# Substitutions in a minibinder against a pyridoxamine 5'-phosphate oxidase domain protein

The target is a pyridoxamine 5'-phosphate oxidase N-terminal domain-containing protein.

Target sequence: MNEEIKKIIEENPLALATINKKGEPDIIAVASVKLKDNKIIITDNYMKTTIENIEYNPNISLVGWNKKMEGYNIRGIAEYFIKGAWIDYVKSIPENKDEPCKGAIVIEIKQYKKSK

Starting binder sequence: GKSLKEILVEKLSKVFGPNIEKPIDNLFEAAEGDDPLDFAANLGLLIITLQMYGVGDKEKLAQVYKNISKVTQESLLKLIQEVADILS

Folding the sequences together gives this model.
Amino acid sequence: MNEEIKKIIEENPLALATINKKGEPDIIAVASVKLKDNKIIITDNYMKTTIENIEYNPNISLVGWNKKMEGYNIRGIAEYFIKGAWIDYVKSIPENKDEPCKGAIVIEIKQYKKSK
Amino acid sequence: GKSLKEILVEKLSKVFGPNIEKPIDNLFEAAEGDDPLDFAANLGLLIITLQMYGVGDKEKLAQVYKNISKVTQESLLKLIQEVADILS
């Protein structure tokens, strides 16, 4: 994983798309996103529908770009944790100091494509 | 006539510069590939970006954002057209 994708993911707002039980996409803006151990980690503070979708269908799309419109389109498989090392990790992130940190979304990257 | 893609790139380039063509290309690739997940992510981020920079009518953009979940093949281009129409 190159440093450019890490900067895009960690320094810019991202859009996360998930699929509900009806096969329809739901989209949220996400922040507090980190690249750790070649996985994308998203802190869940107040999510509901997105978590339900991930538990039903773990396929996700994640897109981000910087102010120069350099960015990535990412496809992955998400897993959700409320206990263990991943939740401990998201609670340790400075930006999360005063946040609920209800859970951690951990995404295994399956494919990514740099913006042309 | 100009294609919808060309119209959108022209309007957005005046705000974000010519590099906006890159995310717009990705948006149209997702629309053509009939991949609602990738389309939703790309269009969602475009709308988020417009709102962050105060570009376009905030309420109309929010409605397009909500309608992304009702995506069909015909709806993809209609949603993109609505964004283009919001840009003056």
């Amino acid at each position: 994983m190159n440093e450019e994708i890490k900067k895009i993911i960690e320094e810019n707002p991202l859009a996360l798309a998930t699929i509900n039980k009806k096969g329809e996409p739901d989209i949220i803006a996400v922040a507090s996103v980190k690249l750790k151990d070649n996985k994308i980690i998203i802190t869940d503070n107040y999510m509901k529908t997105t978590i339900e979708n991930i538990e039903y269908n773990p396929n996700i799309s994640l897109v981000g770009w910087n102010k120069k419109m350099e960015g990535y389109n990412i496809r992955g498989i998400a897993e959700y944790f409320i206990k263990g090392a991943w939740i401990d990790y998201v609670k340790s992130i400075p930006e999360n100091k005063d946040e609920p940190c209800k859970g951690a979304i951990v995404i295994e990257i399956k494919q990514y494509k740099k913006s042309k | 006539g100009k294609s919808l893609k060309e119209i959108l790139v022209e309007k957005l380039s005046k705000v974000f510069g010519p590099n906006i063509e890159k995310p717009i290309d990705n948006l149209f690739e997702a629309a053509e590939g009939d991949d609602p997940l990738d389309f939703a992510a790309n269009l969602g981020l475009l709308i988020i970006t417009l709102q962050m920079y105060g570009v376009g009518d905030k309420e109309k953009l929010a409605q397009v954002y909500k309608n992304i979940s009702k995506v069909t093949q015909e709806s993809l281009l209609k949603l993109i057209q609505e964004v283009a129409d919001i840009l003056s």

Every structure here is a computed model, and every binding outcome is a prediction drawn from such models.

## Trial 1: I20L

Problem: What does I20L, in the binder's second helix, do to the starting design?

Solution: The calculation strongly disfavors it. Binder I20 rests against target M69, whereas the leucine variant cannot be placed reliably on the target. The two side chains are equally large and both nonpolar, so the difference may lie in where they branch. The starting sequence remains the working design.

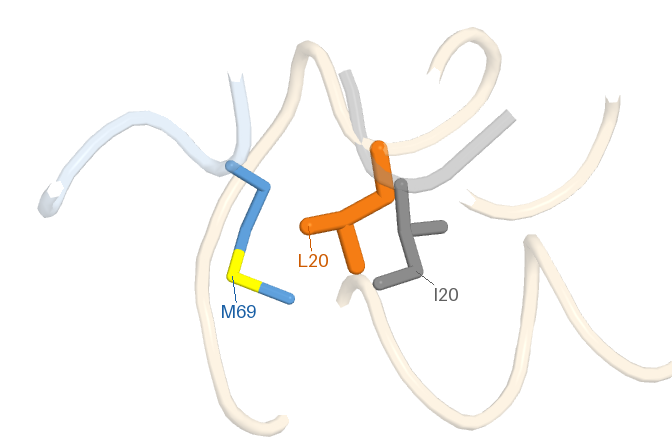
I20L beside target M69, with the old side chain in gray, the new one in orange and the target in blue. In every panel, a dashed line is a polar contact in that particular model; a bond that most other predictions lack is treated as absent in the text.

## Trial 2: N42A

Problem: How does the binder fare with N42A in its third helix?

Solution: By the model, it is far less likely to bind. Binder N42 lies against target V63 and hydrogen-bonds to target N73. With alanine, no dependable complex emerges. Removing the amide removes the means to make that bond, a plausible cause of the drop.

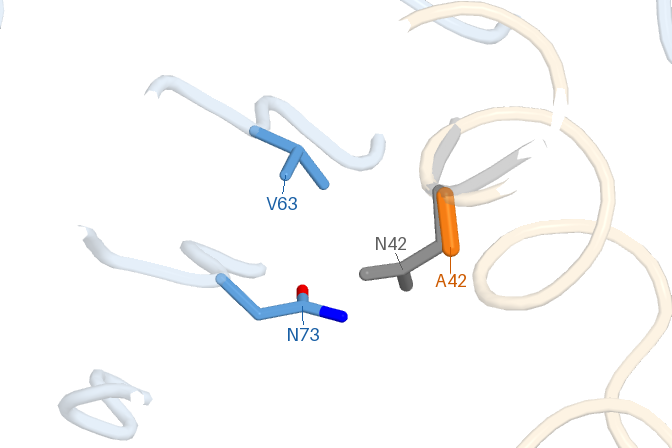
N42A with target V63 and N73.

## Trial 3: A41Y/I48V

Problem: What happens when the third helix receives A41Y/I48V?

Solution: The pair is heavily disfavored. In the working design, binder A41 fits against target S61 and V63, and binder I48 meets target A29. The variant's position is uncertain. Tyrosine may be too large to sit so close to the target's strands, and valine may fall short of its partner, but the trial does not separate these effects.

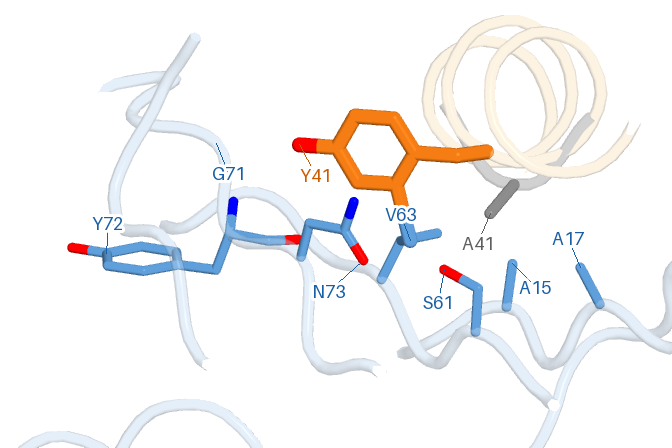
A41Y among target residues including A15, A17, S61, V63 and N73.

## Trial 4: L46Q/V71T

Problem: How does the model respond to L46Q/V71T, in the third helix and a loop?

Solution: It finds binding much less likely and settles on no clear arrangement. Binder L46 only grazes target W65, and binder V71 has no consistent partner, so the contacts explain little. Both substitutions add polarity, which might disturb the binder's own packing.

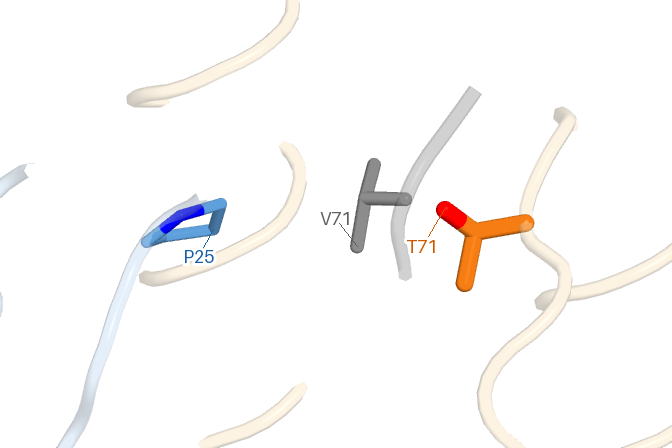
V71T near target P25, with the variant laid onto the working design's pose.

## Trial 5: P23L/S69K

Problem: What follows from P23L/S69K, in the second and fourth helices?

Solution: This variant is strongly disfavored by the calculation. Binder P23 nestles against target W65 and M69, while binder S69 skims target E24, P25 and D26. Both replacements are larger and could crowd the interface. Without a trustworthy model of the new complex, neither can be singled out.

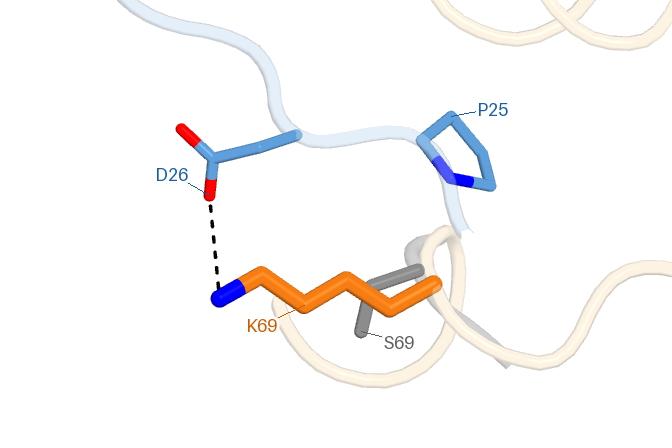
S69K beside target P25 and D26.

## Trial 6: S69H

Problem: Does S69H on its own change the prediction?

Solution: Yes, the binder becomes less likely to bind. Histidine brushes target E24, P25 and D26 as lightly as serine does. Its ring gains no firm interaction, and the contacts do not account for the decline.

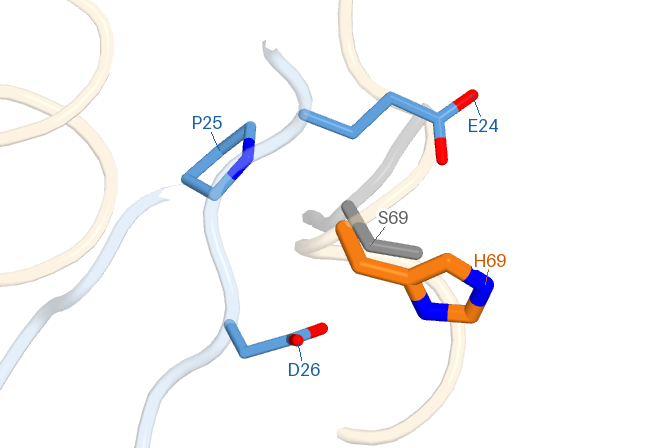
S69H with target E24, P25 and D26.

## Trial 7: L37E/A41I

Problem: What is the effect of L37E/A41I in the third helix?

Solution: Predicted binding falls sharply. Binder L37 covers a broad patch of target strands, at A17, T18, I19, N59, I60 and S61, and binder A41 sits alongside on target S61 and V63. The variant has no reliable placement. Burying a charged glutamate could be costly, as could forcing a branched isoleucine into alanine's space.

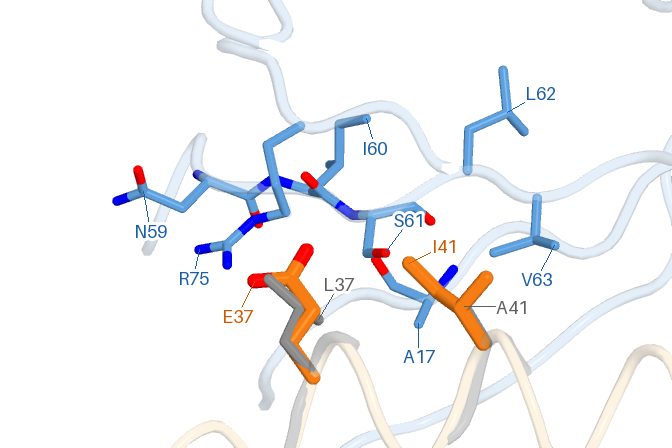
L37E/A41I laid onto the working design's pose, near target residues including A17, N59, S61, V63 and R75.

## Trial 8: S69L

Problem: How does S69L compare with the working design?

Solution: It is far less likely to bind, by the model. The serine's light touch on target E24, P25 and D26 gives way to an unresolved complex. Together with S69H, this suggests that binder position 69 prefers a small side chain, and greasy leucine may be especially ill suited to the acidic neighbors.

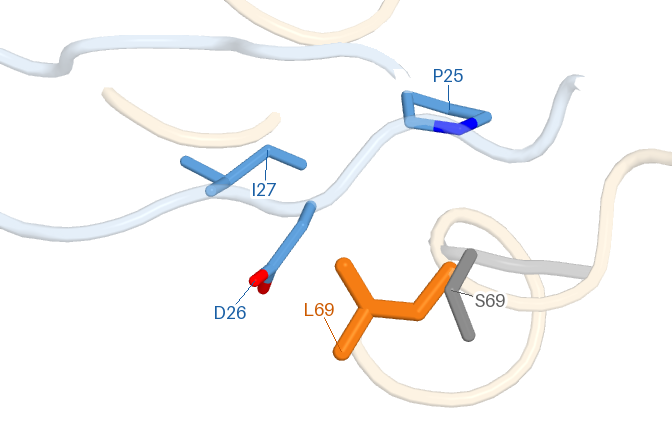
S69L beside target P25, D26 and I27.

## Trial 9: T49E

Problem: What comes of T49E in the third helix?

Solution: The calculation rates it about the same. Binder T49 hydrogen-bonds to target W65, while glutamate leans against that tryptophan without the bond. One kind of contact may compensate for the other. The working design keeps threonine.

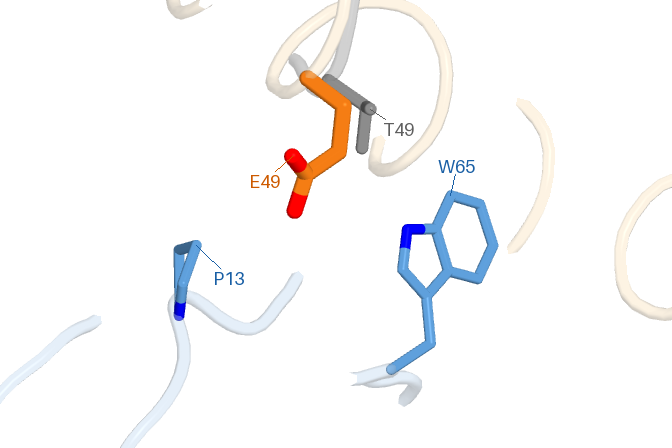
T49E with target P13 and W65.

## Trial 10: N19D/L37A

Problem: Where does N19D/L37A, in the second and third helices, leave the binder?

Solution: The model makes it less likely to bind. Binder D19 still touches target M69 but loses asparagine's hydrogen bond to the backbone of target K68. Binder A37 retains only target I19 from leucine's broad patch. Elsewhere, binder N26 loses its bond to target S115, and binder A40 leaves target I27. Either the missing amide or the reduced nonpolar surface could be responsible.

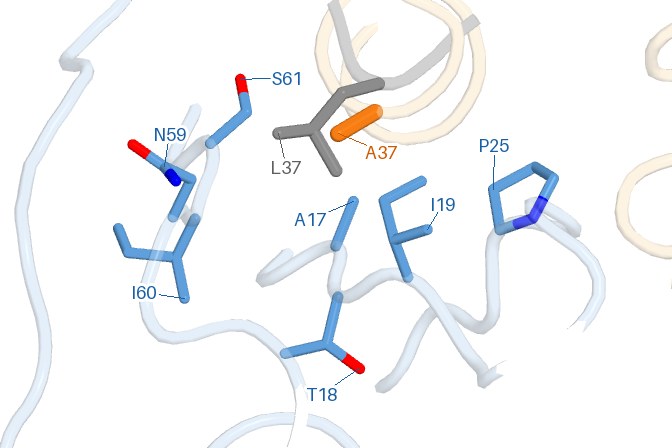
L37A among target A17, T18, I19, P25, N59, I60 and S61.

## Trial 11: F16L/N42A

Problem: How is F16L/N42A, in the first and third helices, judged?

Solution: The calculation disfavors it by a wide margin. Before the change, binder F16 touches target M69, and binder N42 engages target V63 and N73. Afterward, no convincing complex forms. N42A alone already causes a large drop, so little can be learned about F16L.

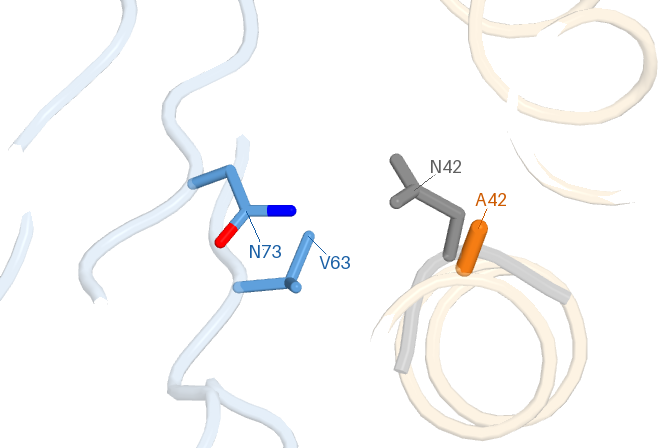
N42A next to target V63 and N73.

## Trial 12: I20W/S69M

Problem: What does the calculation make of I20W/S69M?

Solution: It disfavors the pair. Binder W20 reaches target W65 as well as M69, the new methionine lies against target D26, and binder I48 gains target A15. However, binder F16 parts from target M69, and binder N19 loses its bond to the backbone of target K68. The larger side chains may gain their contacts by displacing more useful ones.

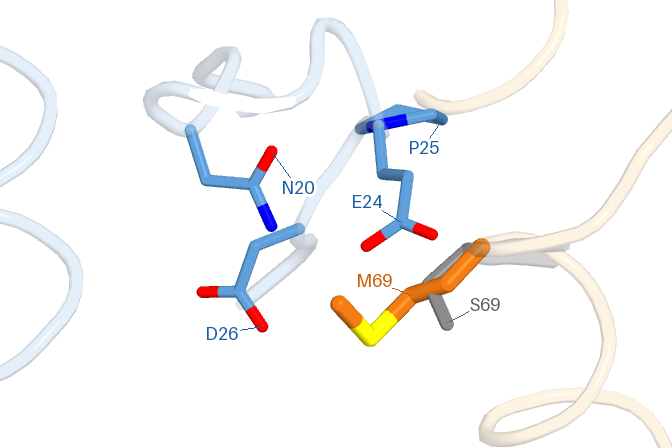
S69M with target N20, E24, P25 and D26.

## Trial 13: P23I/G44D

Problem: What results from P23I/G44D, in the second and third helices?

Solution: Binding is much less likely, by the model. Binder P23 normally meets target W65 and M69, and binder G44 just reaches target A15 and I27. The variant's contacts cannot be assigned with confidence. Aspartate would bring bulk and charge to a nonpolar spot, though replacing the proline may also matter.

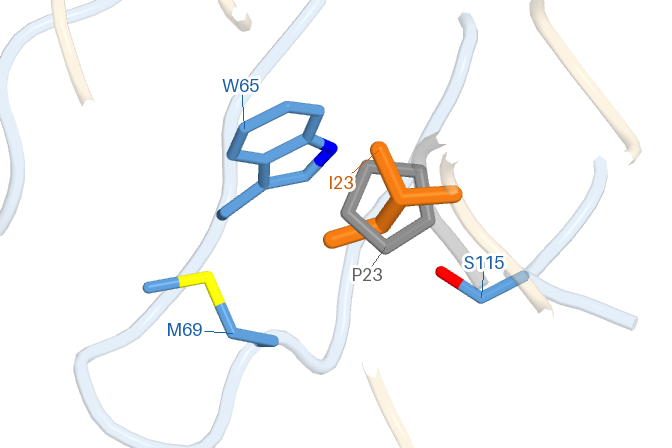
P23I near target W65, M69 and S115.

## Trial 14: L45M

Problem: How does the binder fare with L45M in its third helix?

Solution: It is strongly favored by the calculation. Methionine occupies the same largely nonpolar patch as leucine, formed by target L14, A15, V63, G64 and W65. Around it, binder I48 gains target A15, binder K22 meets target S115, and binder N26 hydrogen-bonds to target K113. Binder A40 and N42 lose touch with target I27 and V63, respectively.

A flexible, unbranched side chain may fit this patch more closely and let neighboring residues settle. The L45M variant becomes the working design.

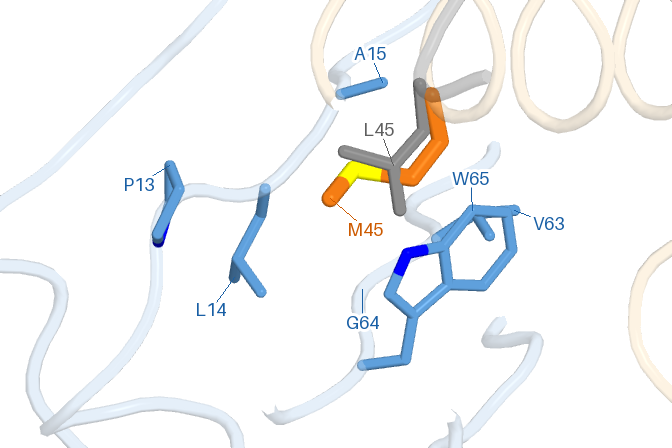
L45M among target P13, L14, A15, V63, G64 and W65.

## Trial 15: D34K/Q73K

Problem: What happens when the binder's loops receive D34K/Q73K?

Solution: The model finds this variant more likely to bind. Neither position holds a steady contact with the target before or after, and binder L37 loses contact with target I19 and R75, so the contacts do not explain the gain. Added positive charge might act at a distance or alter the loops. Both substitutions enter the working design, their separate contributions unknown.

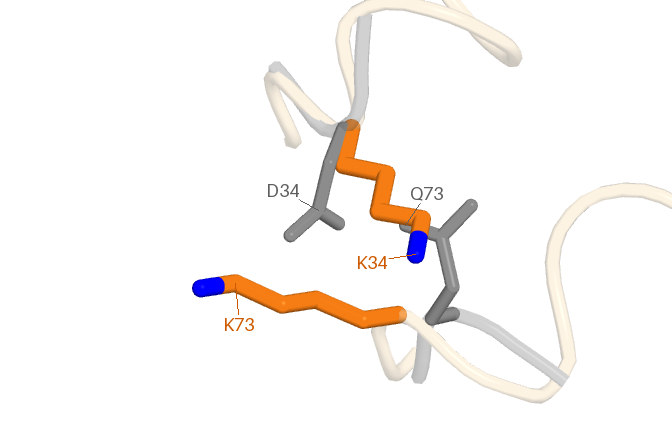
D34K/Q73K, with no target residue close enough to be drawn.

## Trial 16: L46F

Problem: Does L46F in the third helix change the prediction?

Solution: Yes, it is disfavored. Phenylalanine, like leucine, only grazes target W65. Binder L37 and N42 regain target I19 and V63, respectively, but binder N26 loses its contact with target N73 and its bond to target K113. Binder T49 also sits less closely on target W65. The ring may shift the helices without adding a useful contact of its own.

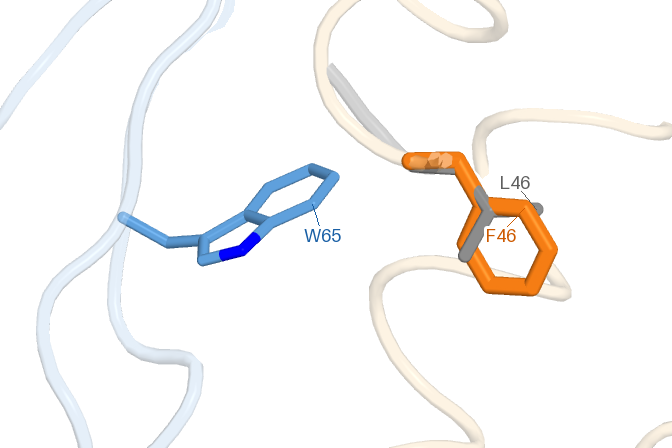
L46F beside target W65.

## Trial 17: M45F/I48M

Problem: How does M45F/I48M compare with the working design?

Solution: By the model, it is less likely to bind. Binder F45 keeps all of methionine's partners, and binder M48 still meets target A15 and A29. Binder D38 gains packing against target R75, but binder P36 leaves target P25, and binder T49 loses both its bond and its packing with target W65. A rigid ring at position 45 could disturb that neighborhood, although I48M may contribute.

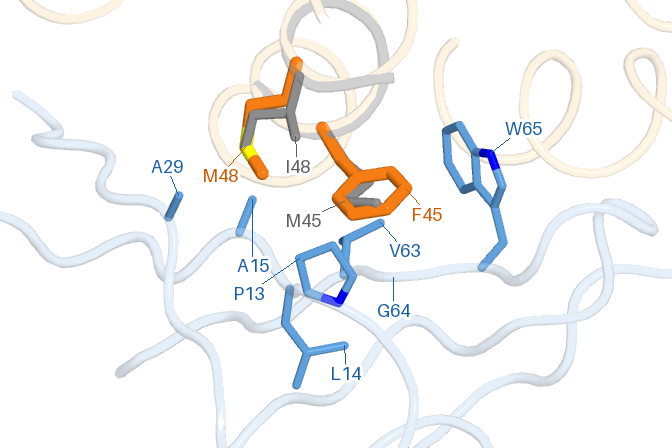
M45F/I48M among target residues including L14, A15, A29, V63 and W65.

## Trial 18: M45L

Problem: What is the effect of M45L with the loop lysines in place?

Solution: The calculation strongly disfavors it. Leucine touches the same target residues as methionine, yet binder I48 loses target A15, and binder T49 no longer presses against target W65. This mirrors trial 14 and supports the inference that methionine helps the adjoining turn of helix seat itself. The working design keeps M45.

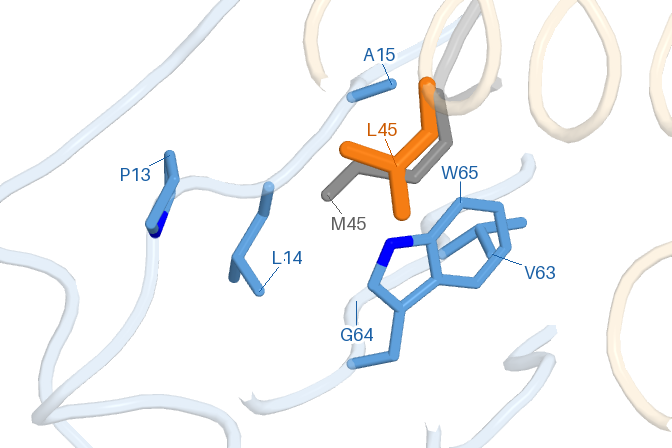
M45L among target P13, L14, A15, V63, G64 and W65.

## The final design: D34K/L45M/Q73K

The best design overall comes from trial 15. By the model, it is far more likely to bind than the starting design, and its interface is predicted with confidence.

Final binder sequence: GKSLKEILVEKLSKVFGPNIEKPIDNLFEAAEGKDPLDFAANLGMLIITLQMYGVGDKEKLAQVYKNISKVTKESLLKLIQEVADILS

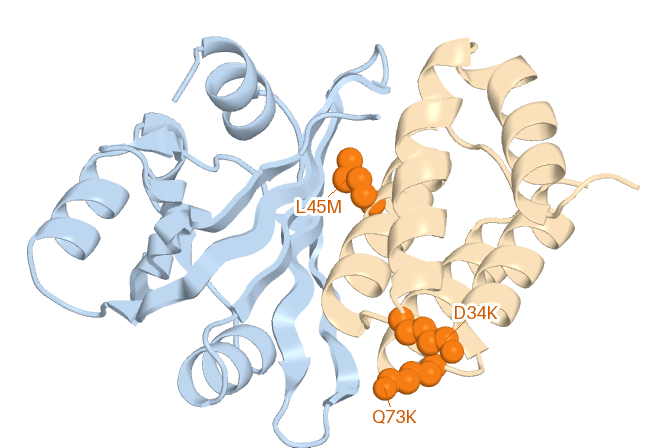
The whole final complex, with the target in pale blue, the binder in pale orange and the D34K/L45M/Q73K side chains as orange spheres.

## What this target wants from a binder

The predictions favor a third helix that lays nonpolar side chains across the target's strands. The clearest preference is for methionine over leucine at binder position 45, against target L14, A15, V63, G64 and W65. The favored design also keeps a broadly packing leucine at 37, small residues at 41 and 44, and isoleucine at 48, though these are tested only in pairs.

Polar contacts surround this core. The calculation favors the amide of binder N42, bonded to target N73, while binder position 49 accepts threonine or glutamate. Binder E29 forms a salt bridge with target K113, binder D35 and D38 pair with target R75, and binder Y65 and I68 cover target I27, but no trial varies these. At the binder's edges, the predictions favor isoleucine at 20, against target M69, and a small serine at 69, along with the two loop lysines at 34 and 73 taken together.

By the model, the changes to avoid are I20L, N42A, L46F and larger side chains at binder position 69. Pairs that enlarge A41, put charge at 37 or 44, shorten L37 or replace P23 are also disfavored. New contacts alone do not ensure better predicted binding, particularly when existing hydrogen bonds are lost in exchange.